How does an antibody grip a surface that offers so little grease? The site on this VRR-NUC domain-containing protein from Staphylococcaceae is built mostly of helices and loops, where glutamates, lysines and asparagines lie side by side. A binder has to accommodate both signs of charge and replace the hydrogen bonds these groups otherwise make with water.

Target sequence: MRENKIEQHLKNEIEKMNGMCLKFTSSIRGVPDRIILLPENRIYFVELKNEKGRLSKTQKYVHKQFKKLGVHVYVPYSKSEVDKFIDEVCKNGN

Starting antibody Fv: VH: QVQLVQSGAEVKKPGASVKVSCKAFGYTFTRYLIHWVRQAPGQGLEWVGWISPLLDTTRYAQKFQGRVTMTRDTSISTAYMELSRLRSDDTAVYYCARNKNSYNFSLGSWGQGTMVTVSS VL: DIQMTQSPSSVSASVGDRVTIACQASQYISYYLNWYQQRPGKAPQLLIYKASSLESGVPSRFSGSGSGTDFTLTINSLQPEDFATYYCQQDLTLRITFGGGTKLEIK

In silico complex, binder last:
Amino acid sequence: MRENKIEQHLKNEIEKMNGMCLKFTSSIRGVPDRIILLPENRIYFVELKNEKGRLSKTQKYVHKQFKKLGVHVYVPYSKSEVDKFIDEVCKNGN
Amino acid sequence: QVQLVQSGAEVKKPGASVKVSCKAFGYTFTRYLIHWVRQAPGQGLEWVGWISPLLDTTRYAQKFQGRVTMTRDTSISTAYMELSRLRSDDTAVYYCARNKNSYNFSLGSWGQGTMVTVSS
Amino acid sequence: DIQMTQSPSSVSASVGDRVTIACQASQYISYYLNWYQQRPGKAPQLLIYKASSLESGVPSRFSGSGSGTDFTLTINSLQPEDFATYYCQQDLTLRITFGGGTKLEIK
Repeated sequence: MRENKIEQHLKNEIEKMNGMCLKFTSSIRGVPDRIILLPENRIYFVELKNEKGRLSKTQKYVHKQFKKLGVHVYVPYSKSEVDKFIDEVCKNGN
Repeated sequence: QVQLVQSGAEVKKPGASVKVSCKAFGYTFTRYLIHWVRQAPGQGLEWVGWISPLLDTTRYAQKFQGRVTMTRDTSISTAYMELSRLRSDDTAVYYCARNKNSYNFSLGSWGQGTMVTVSS
Repeated sequence: DIQMTQSPSSVSASVGDRVTIACQASQYISYYLNWYQQRPGKAPQLLIYKASSLESGVPSRFSGSGSGTDFTLTINSLQPEDFATYYCQQDLTLRITFGGGTKLEIK
């Protein structure tokens, strides 16, 4: 599955939930590529990969820094992992 | 209980416009999208589009792009669909429907339908 | 947009029969498939969502199966009240689409 199809799937799922799936950028390399905004103050960061992708050393470092601040970065590698993220995280408000 | 109550039947001439309303009861209006689906006599279901009452954003079926406008008034929990430049093949029952849950587009609640008849 | 094809367009069956209705998507839609029942003169009602999940209040004689592109609605032990038209509908994309419908007639 190409990464742009996984991205479009995530965007569609978030829009079905009355939310926004926005590109996230920073002067700091390795930040998550998406920020998700859902009703009732739910905010999530997502790094999208295709099934053959992997996190770079820079991404792993930045994700660890986010974790130190209590912010988890979700890393789905497929449409099915996007669905799992939606089901387990977005529906449950965590 | 979730309930969607639609405005009454309309008879229009070709070239006119019609505006159908859908008033929502029993849930927080802004938390769910409202879909519009039509059905010509003896025919199948045809999706027209949806509106997000929270964001005031819309998505329309390509066939209706340029002729349909969906709006809402959140103060009275009411969605509207306006179809312009009517022609005889727009004769149909127009339904509003709400998604069953906040994460997919399975349409769990339906209005009673509004018959729109376009005849010369 | 994703095309949804139902077959057959109509079927006649007797009370007590098992009936199957097919729905085929023009592209892969995973489990993003819903089924509706519409009795004459009434609004459609959701029967099944996510391909196989039964909506609350729907009798257990209804079941859905399939994934990907090929889906089936099954009615076991057909009852007189099951005389209706059945529609499939995909919700993979933001522009949803319906199948053409299958009219179930009771012999």

All structures and binding changes described here are computed, and none was measured at the bench. Binder residues carry H: for the heavy chain or L: for the light chain, target residues have no prefix, and numbering runs sequentially along each chain.

At the start, H:Thr30, H:Leu33, H:Ser52 and H:Leu54 surround the target's Asn18, while H:Arg31 and H:Arg59 form salt bridges with Glu40 and Glu15, respectively. CDR-H3 and the light chain lie against the helix bearing Lys16. Each variant is made from, and compared with, the best design so far, called the parent sequence.

## Variant 1: L:Lys50 and L:Leu92

Q: Does L:Lys50→Arg/L:Leu92→Glu do anything to binding at all?

A: Yes, it is predicted to weaken it. Arginine in CDR-L2 leaves a positive charge beside the target's Lys91, just as lysine does. L:Glu92 keeps the backbone hydrogen bond to Lys16 and adds a salt bridge with Lys79. However, L:Tyr32 loses its hold on His9 and its packing against Glu13, which may cost more than the new bridge returns.

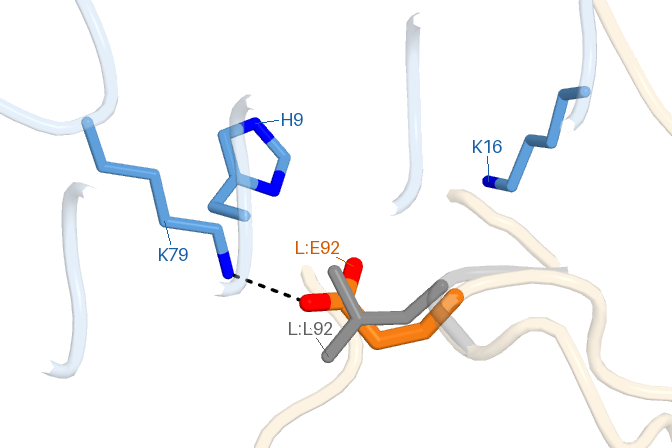
L:Leu92→Glu, with the old side chain in gray, the new one in orange, and target residues His9, Lys16 and Lys79 in blue. Dashes in these pictures mark polar contacts in a single prediction; the text counts only contacts that most of the models share.

## Variant 2: H:Tyr103 and L:Lys50

Q: What does H:Tyr103→Asn/L:Lys50→Tyr do to affinity for the target?

A: It lowers predicted affinity sharply. In the parent sequence, H:Tyr103 of CDR-H3 rests against Met17 and Lys91. A small amide would cover less of those long side chains, but the variant has no reliable modelled position, so neither mutation can be singled out.

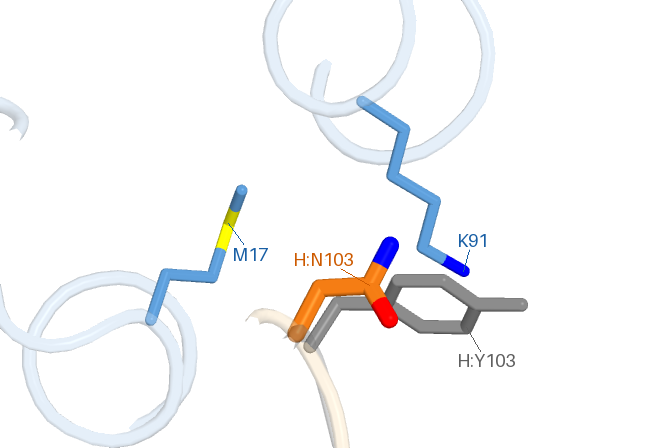
H:Tyr103→Asn with target residues Met17 and Lys91.

## Variant 3: H:Leu33 and L:Leu94

Q: In short, what is the expected effect of H:Leu33→Thr/L:Leu94→Asn?

A: Binding is expected to stay about the same. L:Leu94 in CDR-L3 lies against Asn12 and Glu15, and asparagine hydrogen bonds to both. Meanwhile, the shorter H:Thr33 only grazes Asn18, L:Tyr32 loses its bond to His9, and L:Lys50 is no longer close to Lys91. Gains and losses seem to cancel, and the parent sequence stays.

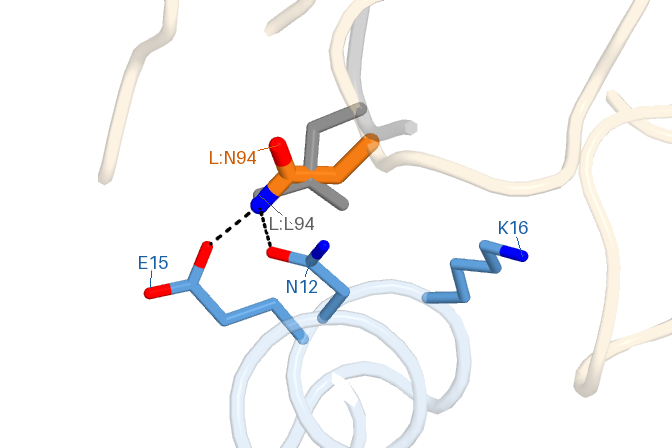
L:Leu94→Asn with target residues Asn12, Glu15 and Lys16.

## Variant 4: L:Tyr32 and L:Leu94

Q: Would the antibody bind better or worse after L:Tyr32→Trp/L:Leu94→Ile?

A: Far worse, by prediction. L:Tyr32 in CDR-L1 normally hydrogen bonds to His9 and Asp83 and presses on His9 and Glu13. Tryptophan is larger and lacks the hydroxyl, while isoleucine alters the shape facing Asn12 and Glu15. Either could spoil the fit, and the structure is too uncertain to say which.

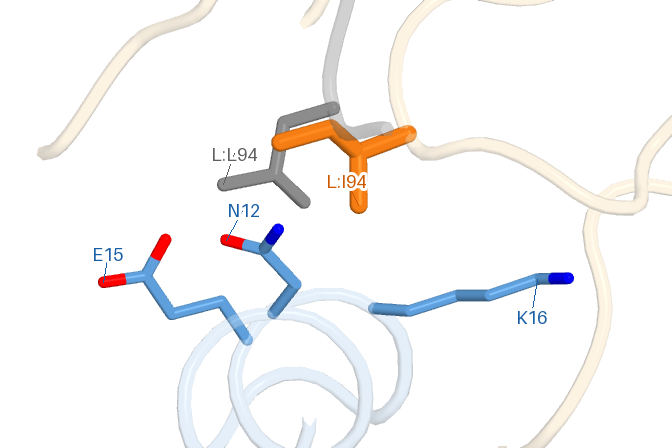
L:Leu94→Ile with target residues Asn12, Glu15 and Lys16.

## Variant 5: L:Lys50 and L:Thr93

Q: Would L:Lys50→Glu/L:Thr93→Met outcompete the parent sequence for the target?

A: No, it is predicted to lose. Reversing the charge near Lys91 looks attractive, yet L:Glu50 finds no lasting partner. L:Met93 only brushes Asn12 and Lys16, as threonine does. With no contact gained, the loss of L:Tyr32's hydrogen bonds to His9 and Asp83 may decide the matter.

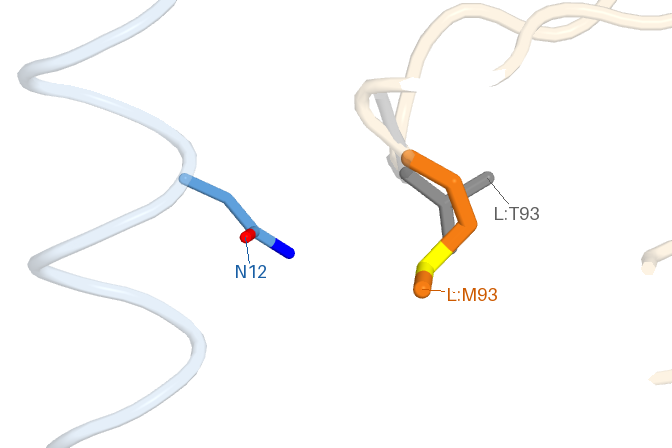
L:Thr93→Met with target residue Asn12.

## Variant 6: H:Leu33 and L:Leu94

Q: Does H:Leu33→Phe/L:Leu94→Gln change binding at all?

A: Yes, modelled binding weakens. H:Phe33 reaches Lys16 as well as Asn18, and L:Gln94 trades packing on Asn12 and Glu15 for hydrogen bonds. Elsewhere, H:Arg59 loses its salt bridge with Glu15 and L:Tyr32 lets go of His9. The new contacts appear not to repay these losses.

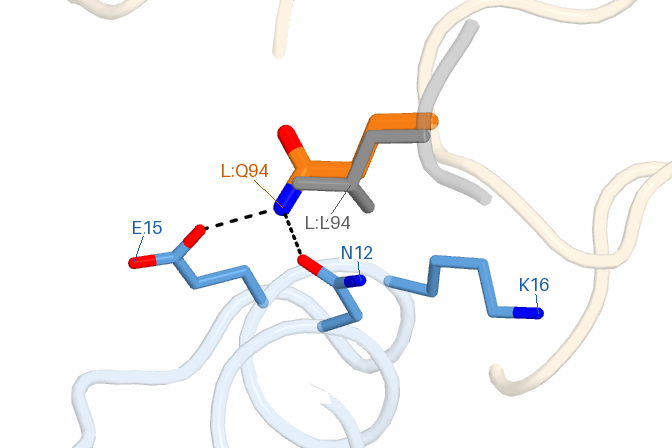
L:Leu94→Gln with target residues Asn12, Glu15 and Lys16.

## Variant 7: H:Leu55 and L:Leu94

Q: What does H:Leu55→Tyr/L:Leu94→Ser do to affinity?

A: It greatly lowers computed affinity, and no trustworthy arrangement of the complex emerges. H:Leu55 in CDR-H2 skims Asn18 and Gly19 in the parent sequence. Tyrosine might crowd that loop, or serine might be too small to replace leucine against Asn12 and Glu15.

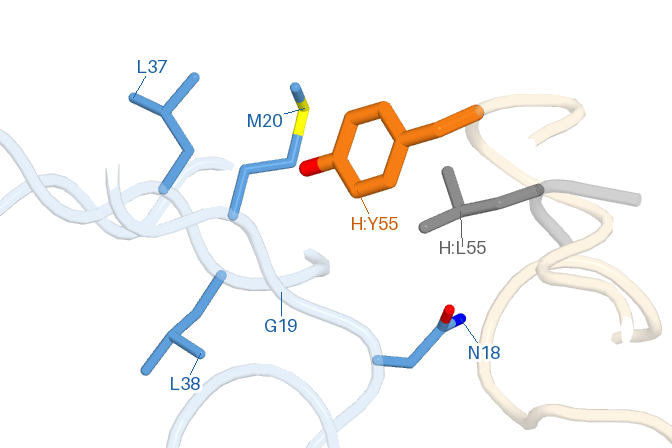
H:Leu55→Tyr with target residues Asn18, Gly19, Met20, Leu37 and Leu38.

## Variant 8: L:Leu92 and L:Leu94

Q: What effect should we expect from L:Leu92→Trp/L:Leu94→Tyr?

A: It is expected to diminish binding severely. L:Leu92 bonds to Lys16 through its backbone, an interaction that needs no large side chain. Two bulky rings may keep CDR-L3 from settling against Asn12 and Glu15, although there is no dependable structure to confirm this.

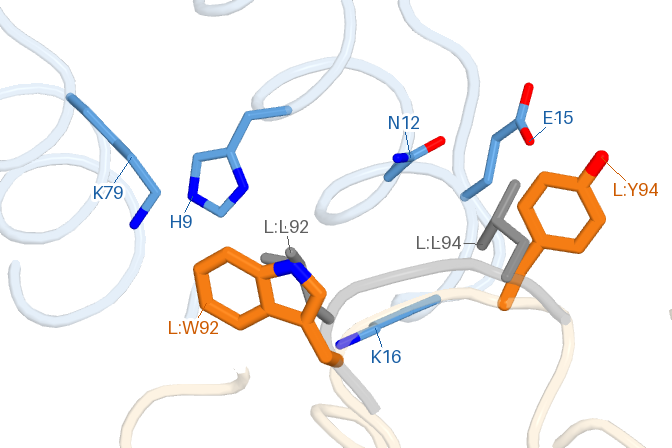
L:Leu92→Trp/L:Leu94→Tyr with target residues His9, Asn12, Glu15, Lys16 and Lys79.

## Variant 9: H:Leu33 and H:Thr57

Q: Is binding better or worse after H:Leu33→Thr/H:Thr57→Lys?

A: Better, in the prediction. H:Thr57 in CDR-H2 has no consistent contact, whereas the longer, positive lysine lies along Glu15 and forms a salt bridge with it. H:Trp50 also packs against Glu15, H:Arg31 gains a backbone hydrogen bond to Asn18, and L:Tyr32 bonds to Glu13. Packing on Asn18 from H:Thr33 and H:Leu54 fades.

Because H:Leu33→Thr also appears in the neutral variant 3, the lysine is the likelier contributor, though it is not tested alone. Both mutations enter the parent sequence.

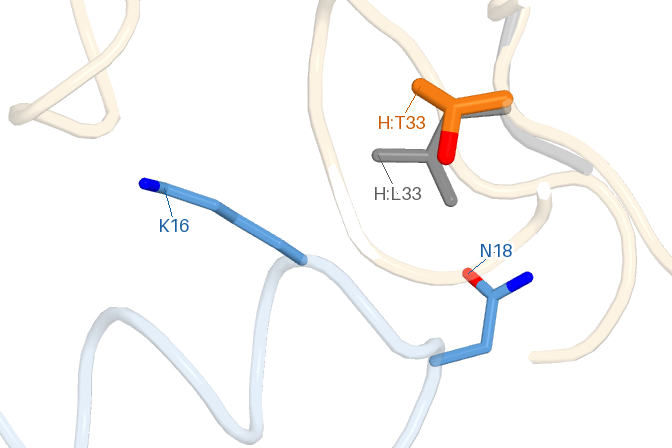
H:Leu33→Thr with target residues Lys16 and Asn18.

## Variant 10: L:Lys50 and L:Leu94

Q: Would L:Lys50→Glu/L:Leu94→His outcompete the updated parent sequence?

A: No, it is predicted to lose by a wide margin, and its contacts cannot be read with confidence. A rigid imidazole may fit poorly where leucine meets Asn12 and Glu15. As in variant 5, removing the like charge beside Lys91 is not enough to carry the pair.

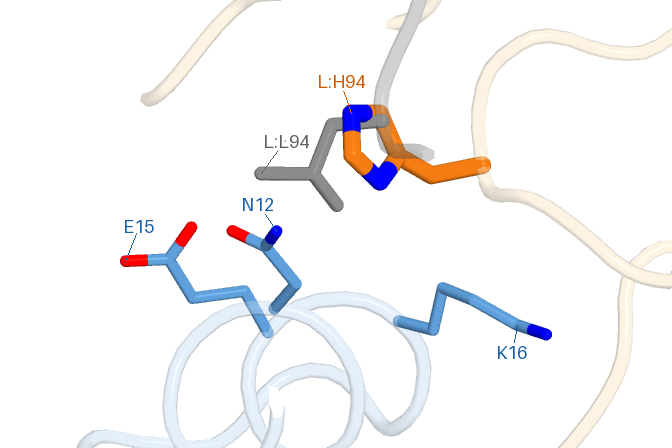
L:Leu94→His with target residues Asn12, Glu15 and Lys16.

## Variant 11: H:Arg31 and H:Leu55

Q: Does H:Arg31→Asn/H:Leu55→Gln make any difference to binding?

A: Yes, predicted binding is weaker. Short, neutral asparagine in CDR-H1 loses both the salt bridge with Glu40 and the backbone bond to Asn18. H:Leu55 packs against Asn18 in the current parent sequence, but glutamine only brushes Asn18, Gly19 and Met20. A looser hold on this loop is a plausible cause.

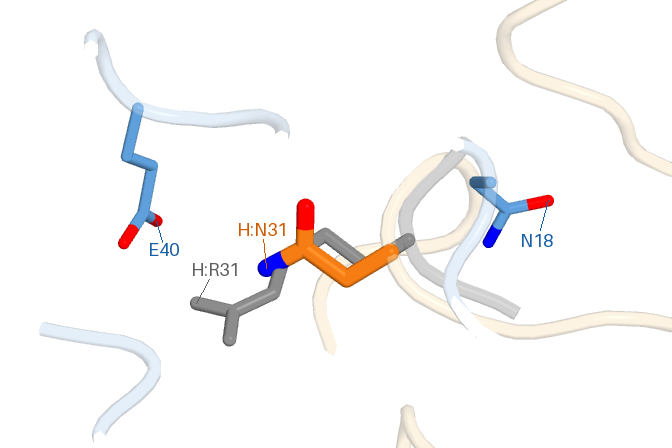
H:Arg31→Asn with target residues Asn18 and Glu40.

## Variant 12: L:Lys50 and L:Leu94

Q: What happens to affinity with L:Lys50→His/L:Leu94→Phe?

A: Modelled affinity falls steeply, and the antibody cannot be placed reliably. Histidine should ease repulsion from Lys91, and phenylalanine keeps leucine's nonpolar character. Together with variants 8 and 10, this suggests that a ring is unwelcome beside Asn12 and Glu15, though each case includes a second mutation.

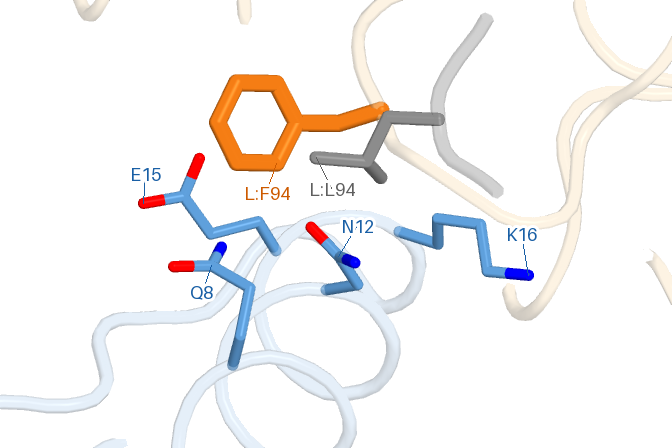
L:Leu94→Phe with target residues Gln8, Asn12, Glu15 and Lys16.

## Variant 13: L:Tyr31 and L:Asp91

Q: Briefly, what is L:Tyr31→Lys/L:Asp91→Tyr expected to do?

A: It is expected to diminish binding. L:Lys31 gives up tyrosine's faint contact with Asp83, while L:Tyr91 preserves the backbone bond to Lys16. H:Thr33 gains a hydrogen bond to Asn18 as L:Tyr32 loses one to Glu13. These contacts do not clearly explain the decline, although removing a negative charge near Lys16 may matter.

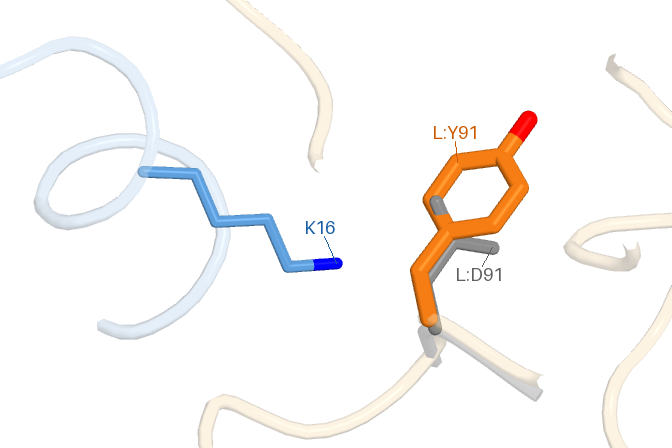
L:Asp91→Tyr with target residue Lys16.

## Variant 14: H:Pro53 and L:Leu94

Q: Would the antibody bind better or worse with H:Pro53→Val/L:Leu94→Thr?

A: Better, as computed. Threonine, with both a methyl and a hydroxyl, retains the packing on Asn12 and Glu15 and adds a hydrogen bond to Glu15. L:Lys50 is no longer close to Lys91, while H:Lys57 loses its packing on Glu15 but keeps the salt bridge. Neither H:Pro53 nor its replacement steadily touches the target, yet removing a proline could relax CDR-H2, so the credit cannot be divided. Both mutations are carried forward.

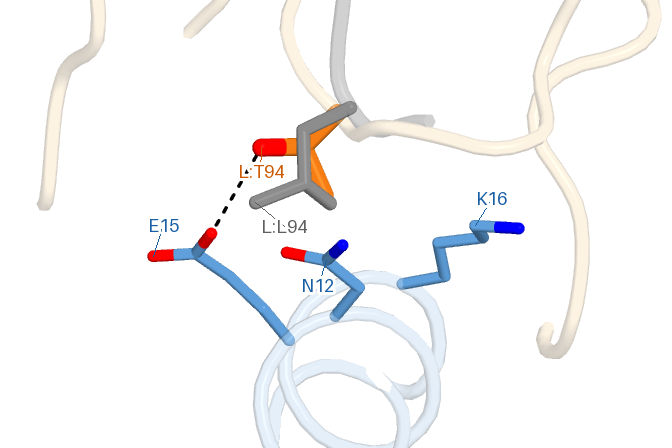
L:Leu94→Thr with target residues Asn12, Glu15 and Lys16.

## Variant 15: H:Arg31 and H:Thr33

Q: Would H:Arg31→Lys/H:Thr33→His outcompete the parent sequence?

A: Yes, the prediction is that it would. H:Thr33 hydrogen bonds to Asn18 in the parent sequence, whereas histidine bonds to the backbone of Glu15 and lays its ring against Lys16 and Asn18. H:Leu54 and H:Leu55 also close in on Asn18.

H:Lys31 keeps the backbone bond to Asn18 but drops the Glu40 salt bridge, and the bonds from L:Tyr32 to Glu13 and L:Leu92 to Lys16 disappear. Snugger packing around Asn18 seems to outweigh these losses. Both mutations join the parent sequence.

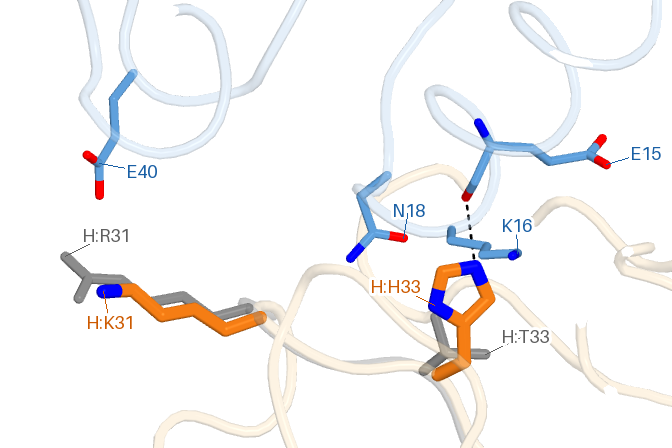
H:Arg31→Lys/H:Thr33→His with target residues Glu15, Lys16, Asn18 and Glu40.

## Variant 16: H:His33 and H:Leu55

Q: Does H:His33→Gln/H:Leu55→His do anything to binding?

A: Yes, it weakens predicted binding. H:Gln33 hydrogen bonds to Asn18 and the Lys16 backbone, but gives up the ring's packing and the bond to Glu15. H:His55 stays against Asn18 and adds a bond to its backbone. Elsewhere, H:Lys31 loses its bond to Asn18, H:Leu54 leaves Pro39, and L:Thr94 leaves Lys16. The new hydrogen bonds apparently cannot replace the lost fit, and neither mutation is kept.

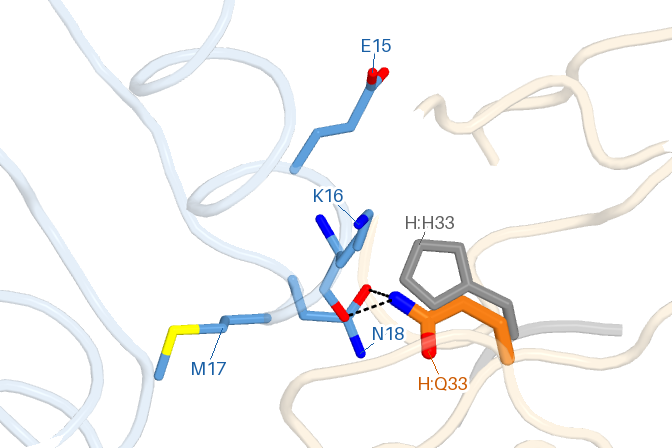
H:His33→Gln with target residues Glu15, Lys16, Met17 and Asn18.

## What this target wants

The best design is variant 15, which is predicted to bind far better than the start. It differs from the start by H:Arg31→Lys/H:Leu33→His/H:Pro53→Val/H:Thr57→Lys/L:Leu94→Thr.

Final sequence: VH: QVQLVQSGAEVKKPGASVKVSCKAFGYTFTKYHIHWVRQAPGQGLEWVGWISVLLDKTRYAQKFQGRVTMTRDTSISTAYMELSRLRSDDTAVYYCARNKNSYNFSLGSWGQGTMVTVSS VL: DIQMTQSPSSVSASVGDRVTIACQASQYISYYLNWYQQRPGKAPQLLIYKASSLESGVPSRFSGSGSGTDFTLTINSLQPEDFATYYCQQDLTTRITFGGGTKLEIK

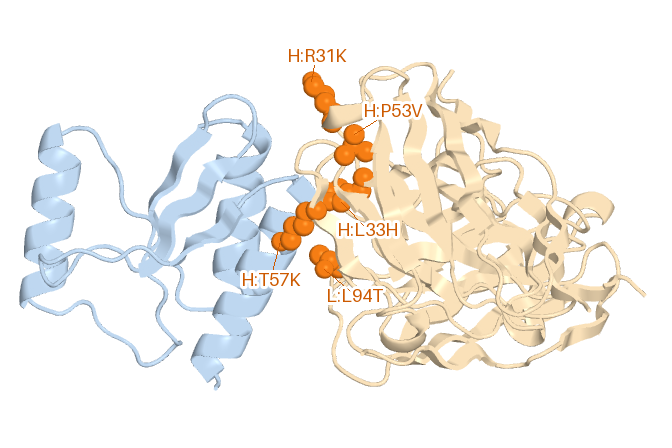
The whole final complex, with the target in pale blue, the binder in pale orange, and side chains that differ from the start as orange spheres.

The predictions favor a binder that combines packing with polar contacts around Glu15, Lys16 and Asn18. Since mutations come in pairs, preferences at single positions remain inferences.

Glu15 is best served by the positive charges of H:Lys57 and H:Arg59, the ring of H:Trp50, and a compact residue that both packs and hydrogen bonds, L:Thr94. Asn18 suits an enclosure of nonpolar H:Leu54 and H:Leu55, with hydrogen bonds from H:Ser52 and the backbone of H:Lys31. The polar ring of H:His33 reaches all three target residues. Further support comes from the L:Asp91 backbone at Lys16 and from aromatic side chains: H:Phe105 on Lys16, H:Tyr103 on Met17 and Lys91, and L:Tyr32 on His9, Glu13 and Asp83.

The predictions disfavor variants that put a ring in place of L:Leu94, replace H:Tyr103 or L:Tyr32, or gain hydrogen bonds while shedding much of their packing. Avoiding rings is no guarantee, since the pairs containing L:Ser94 and L:Ile94 also fare very poorly. No variant that replaces L:Lys50 comes out ahead, despite its like-charged neighbor in the starting design. A new salt bridge or hydrogen bond is best judged together with what it disturbs across the rest of the interface.